A minibinder against phosphomevalonate kinase

The surface covered by this 64-residue binder was a mostly helical, largely hydrophobic face of phosphomevalonate kinase from Actinomycetes, with charged side chains scattered around it.

The target sequence: MLPHIALVGSARSGKDTVAQHLLTRYGYVRVALADPVRDALLIINPLVATTTGEVGRLAELVAAHGWEEVKTLVPEARRLMQVLGTDVVRALIDPDAWVRIAIRTAEKHHAAGQPVVVSDVRYPNEADAFRTHGYLLVRITRPGHRSDDAHSSETTHHTIDCDVELTNTTVTALTAQVDQLIAQHEHA

The starting binder: MKEFEKKLTEEKADELLSILRMLLEAAENVPEGELSEEQDEFREEIIEGLREGIRKIEEIKRRR

Predicted complex (target, then binder):
Amino acid sequence: MLPHIALVGSARSGKDTVAQHLLTRYGYVRVALADPVRDALLIINPLVATTTGEVGRLAELVAAHGWEEVKTLVPEARRLMQVLGTDVVRALIDPDAWVRIAIRTAEKHHAAGQPVVVSDVRYPNEADAFRTHGYLLVRITRPGHRSDDAHSSETTHHTIDCDVELTNTTVTALTAQVDQLIAQHEHA
Amino acid sequence: MKEFEKKLTEEKADELLSILRMLLEAAENVPEGELSEEQDEFREEIIEGLREGIRKIEEIKRRR
Repeated sequence: MLPHIALVGSARSGKDTVAQHLLTRYGYVRVALADPVRDALLIINPLVATTTGEVGRLAELVAAHGWEEVKTLVPEARRLMQVLGTDVVRALIDPDAWVRIAIRTAEKHHAAGQPVVVSDVRYPNEADAFRTHGYLLVRITRPGHRSDDAHSSETTHHTIDCDVELTNTTVTALTAQVDQLIAQHEHA
Repeated sequence: MKEFEKKLTEEKADELLSILRMLLEAAENVPEGELSEEQDEFREEIIEGLREGIRKIEEIKRRR
């Protein structure tokens, strides 16, 4: 039985490398807490500006470039994600709204027998929710790396207690640690 | 909530309201037939959340 895993760490700490390794080597499915926020923004489909000053509909830009490129090409998209996801819904309405949706999605995968990796746990209530669902909380750190983003989504994760810590020095060393982690939890 | 209220400057509140009002207008004007039934139900939840967020920020500003 492969463990369900929730990843904690700064931007560029290596979370994507770990998640991708789990997907390709072990057949994991990725679930993201940001997914319902992204879905909400695509439904709203606001006009946004690119770094070059062009104006377009968010859903059109995402269809052309993908979300990862849009975060760079359209700085406003990151701001909209932070505002809708954290500053308004989490802070003013319900801190559990987004994680409840993510857990519902994850539970569909559990019912299908698929191991899940959650790639973007950032707040203690999110970590607690996944821990309650039997997830292994895994922190990824990169020596000498610091995030310059002051938004709470990038600073609060340091307070989360994790079950395991992986250290990102090289891709090979990081993925070897993932393999060791899986071996420790897969046996019967 | 109270910690967020203490940190919310008037300038930040105005900025958040500007963003939320723009998002609300966009959500309210999604063309008919563009969304599945499930997506339209989510759109309704989004609209409700945006209105609640606006009301809460307006209340915070009024109390200042």

The binder's second helix lay across target I44, P46, L80, V83 and V88, while its third reached from target A40 and I43 to L92 and I93. All structures and effects described here were computed, and none was confirmed by experiment. Each candidate was made from the best design so far, the incumbent, and compared with it.

The first candidate changed A to V at position 26, where the alanine rested against target I44. Predicted binding after this change was sharply reduced, and it was discarded. The valine still touched I44, so the contacts did not explain the loss. Valine branches close to the backbone, which may have been awkward in this helix.

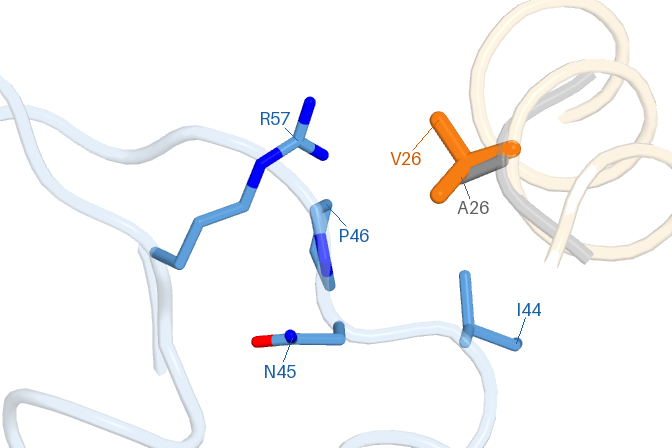
The A to V change at binder position 26 near target I44, N45, P46 and R57, with the old side chain gray, the new one orange and target residues blue. The close-ups each come from a single predicted structure, whose polar contacts are dashed; only those that persist from model to model count as bonds in the text.

Next came E to D at position 15, whose glutamate formed a salt bridge with target R79. In this variant, the modelled association was far weaker than in the incumbent. Aspartate made no steady contact, and a new salt bridge between binder E38 and target K108 did not compensate. The charge was the same, but a side chain one carbon shorter probably could not reach.

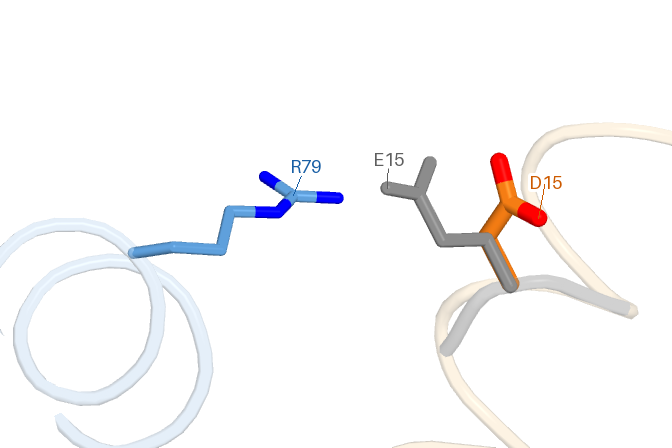
The E to D change at binder position 15, with target R79.

Another candidate changed I to Q at position 19, which lay against target V83. With this change, binding would be expected to stay about the same, so the incumbent remained. Glutamine formed a hydrogen bond with target R79, perhaps trading a hydrophobic contact for a polar one of similar value.

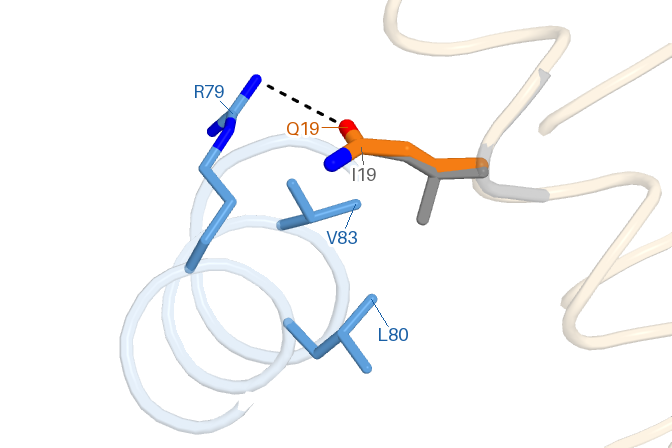
The I to Q change at binder position 19, with target R79, L80 and V83.

Three changes then came together: E to N at position 15, L to E at position 20 and E to N at position 52. The original residues met target R79, V88 and I93, respectively. Predicted binding fell steeply, and the set was dropped. The binder could not be placed reliably on the target. Losing a salt bridge and putting a charge beside V88 were both plausible causes, but neither was tested apart from the other changes in this candidate.

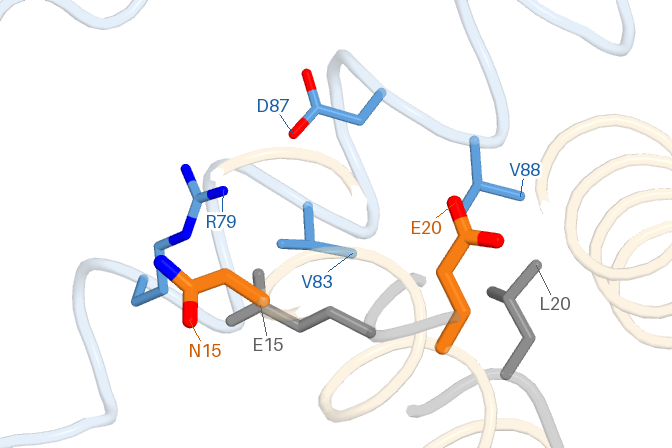
The changes L to E at binder position 20 and E to N at position 15, with target R79, V83, D87 and V88.

The following candidate changed E to Y at position 15, again replacing the partner of target R79. In the tyrosine variant, the computed association was stronger, and it became the incumbent. The ring settled against target V83. The salt bridge was thus dispensable, apparently provided that the side chain could reach the target and offer something in its place.

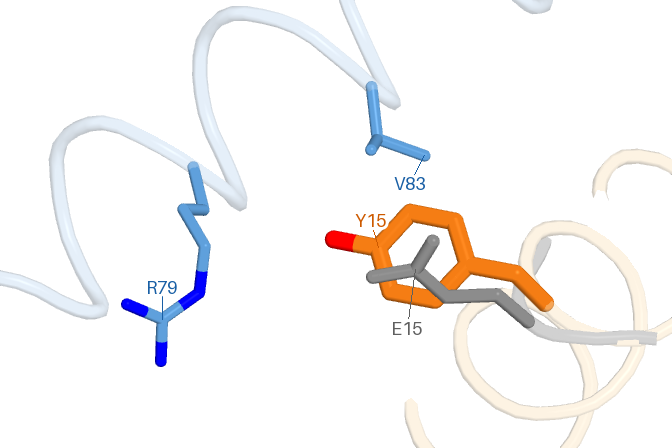
The E to Y change at binder position 15, with target R79 and V83.

Next was G to F at position 49, in the third helix, where glycine only grazed target I93. This change would be expected to improve binding, and it was kept. Phenylalanine contacted target V89, I93, A97, W98 and I101, and a salt bridge appeared between binder E45 and target R104. The ring probably covered a hydrophobic patch that glycine, lacking a side chain, had left bare.

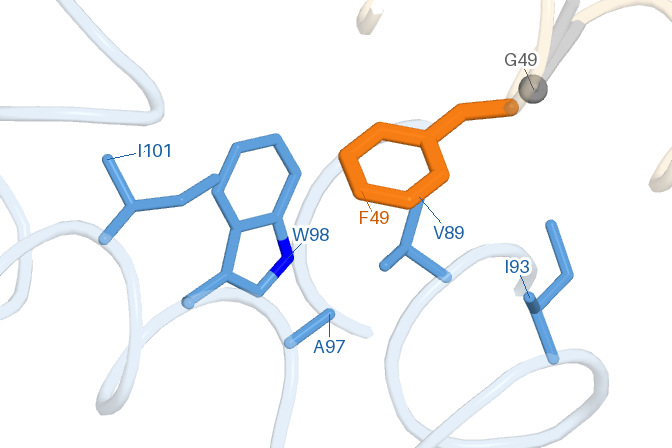
The G to F change at binder position 49, with target V89, I93, A97, W98 and I101.

A further candidate changed K to Q at position 56, where lysine lay along target L92 and I93. Predicted binding was essentially unchanged, and the lysine stayed. Glutamine retained the L92 contact, suggesting that the positive charge contributed little.

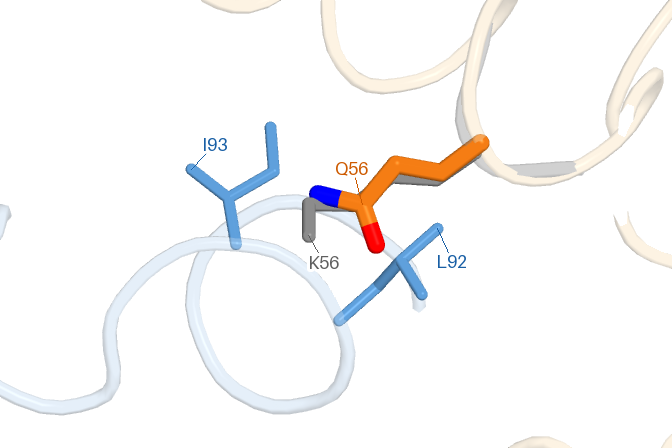
The K to Q change at binder position 56, with target L92 and I93.

Another set combined M to N at position 1, F to Y at position 4 and A to W at position 26. The methionine had touched target L92, the phenylalanine A91 and L92, and the alanine I44. In this variant, the modelled association was stronger, and all three changes entered the incumbent. Binder N1 made a backbone-to-backbone hydrogen bond with target A91. Y4 kept the old ring's contacts and added a hydrogen bond to the backbone of target D87, while W26 spread over target I44, P46, L47 and R57. Any of these might have helped, and none could be credited alone.

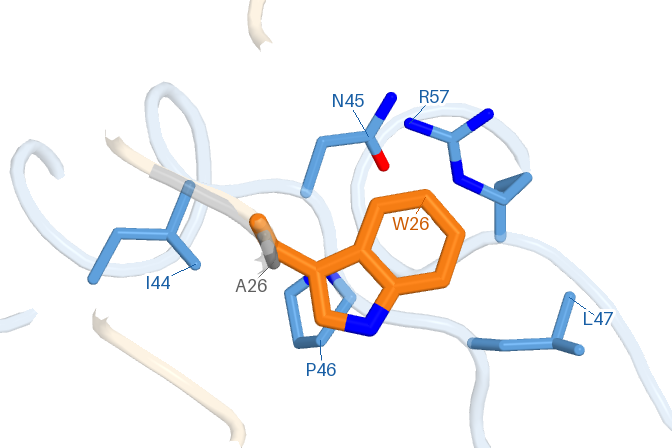
The A to W change at binder position 26, with target I44, N45, P46, L47 and R57.

The next candidate changed F to L at position 49, whose ring now sat against target V89, A97, W98 and I101. Binding would be expected to remain much as it was, and phenylalanine was retained. Leucine touched only target V89 and I93, so a smaller hydrophobic group seemed sufficient.

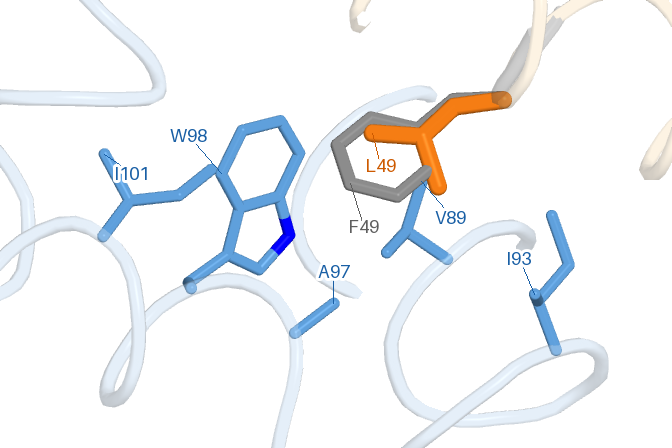
The F to L change at binder position 49, with target V89, I93, A97, W98 and I101.

F to K at position 49 replaced the same ring on the same patch. Predicted binding was greatly reduced, and the change was rejected. The binder shifted, bringing the lysine against target I44 and near the like charge of R57, while binder N1, K12 and Y15 lost their contacts with target A91, D87 and V83. The hydrophobic patch probably could not accommodate a buried charge.

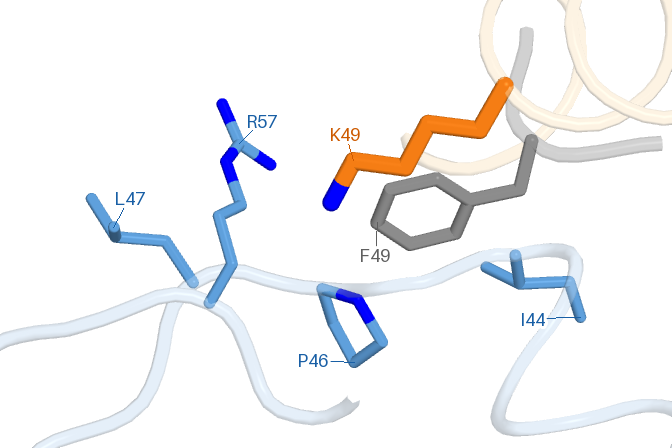
The F to K change at binder position 49, with the old binder laid onto the new pose beside target I44, P46, L47 and R57.

Then came N to D at position 1, whose backbone was hydrogen-bonded to that of target A91. In this variant, the computed association was about as strong as in the incumbent, which stood. The hydrogen bond survived, as might be expected of one that used no side-chain atoms.

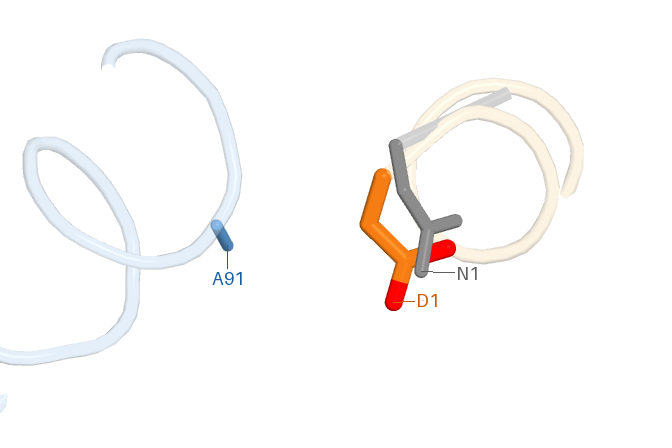
The N to D change at binder position 1, with target A91.

Another candidate changed A to G at position 27, which just brushed target I44. This would be expected to leave binding roughly unaffected, and it was not adopted. Glycine was equally peripheral, suggesting that the methyl group had done little at the interface.

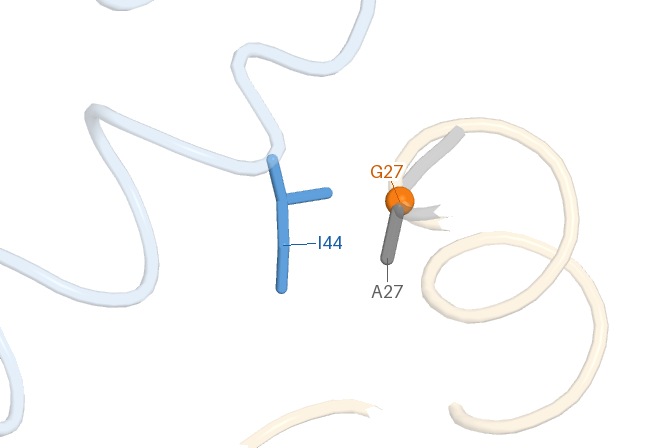
The A to G change at binder position 27, with target I44.

One candidate joined Y to M at position 15, I to V at position 46 and K to F at position 56. The tyrosine had touched target V83 and the isoleucine A40, I43 and I44, while the lysine had lain on L92 and hydrogen-bonded to its backbone. Predicted binding was reduced, and the incumbent held. M15 moved to target R79, V46 lost target I43, and F56 met target I93 without the hydrogen bond. The salt bridge from binder K12 to target D87 also vanished. These losses may have added up, but their shares were unknown.

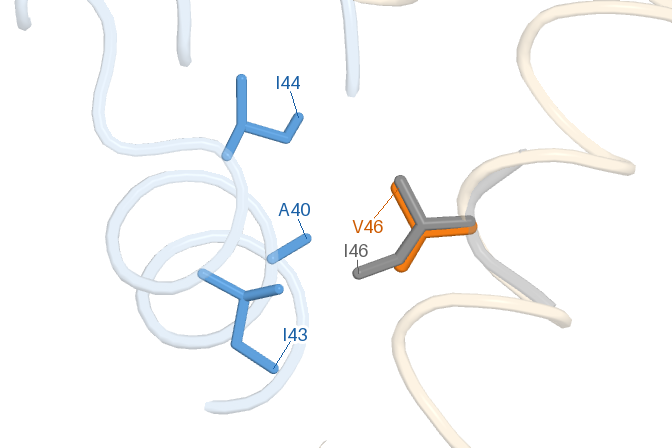
The I to V change at binder position 46, with target A40, I43 and I44.

Next was I to H at position 19, which by now contacted target L80 and V83. In the histidine variant, the modelled association was comparable to the incumbent's, and isoleucine stayed. Histidine kept both contacts. Together with the glutamine result, this suggested a site exposed enough to accept neutral polar groups.

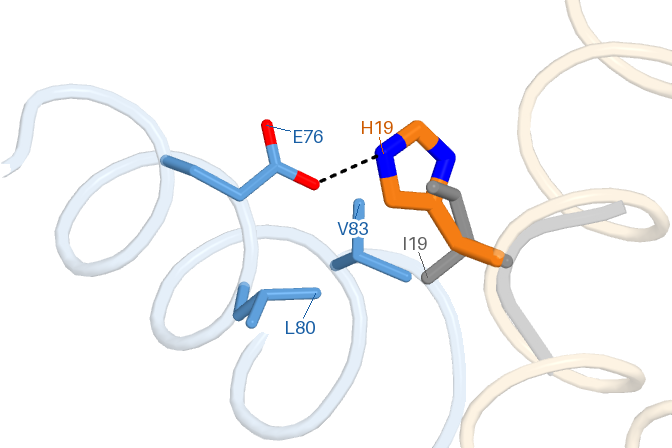
The I to H change at binder position 19, with target E76, L80 and V83.

A further candidate changed W to L at position 26, where the ring covered target I44, P46, L47 and R57. Binding would be expected to change little, and tryptophan was kept. Leucine touched only I44 and P46, so the ring's longer reach appeared unnecessary. Since both residues were larger than valine, valine's earlier loss more likely reflected shape than bulk.

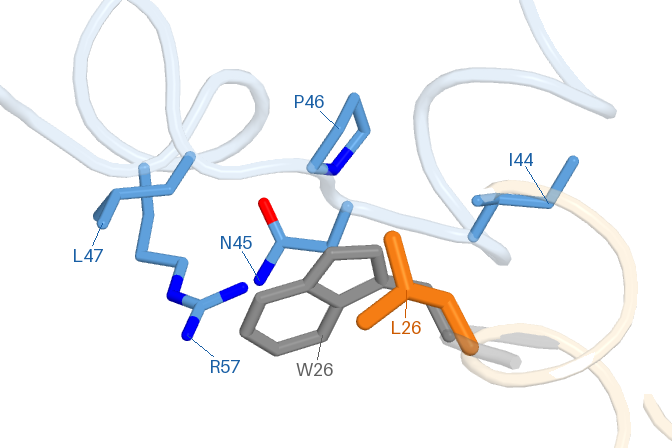
The W to L change at binder position 26, with target I44, N45, P46, L47 and R57.

The best design carried N1, Y4, Y15, W26 and F49. Its interface was modelled with confidence, and its predicted binding was far better than that of the starting binder.

Its sequence: NKEYEKKLTEEKADYLLSILRMLLEWAENVPEGELSEEQDEFREEIIEFLREGIRKIEEIKRRR

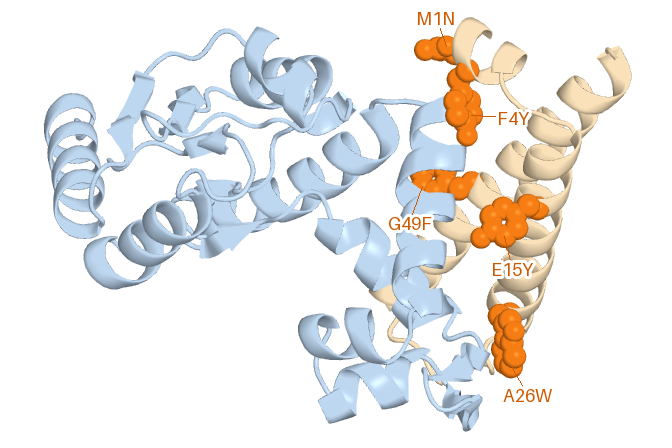
The final complex, with the target pale blue, the binder pale orange and side chains that differ from the start shown as orange spheres.

For this target, the predictions favored broad hydrophobic coverage. The clearest preferences were for a hydrophobic side chain at binder position 49, phenylalanine or leucine, facing the patch around target V89, and for tyrosine at position 15 against target V83. Position 26 accepted tryptophan or leucine over target I44 and P46. Binder F42 and I46 covered target A40 and I43, L20 met target V88, and Y4 lay on target A91 and L92, although none of these was tested alone. Positions 1, 19, 27 and 56 each tolerated the single changes tried. The predictions argued against lysine at position 49, a short aspartate at position 15 and valine at position 26, and they did not reward extra contacts as such.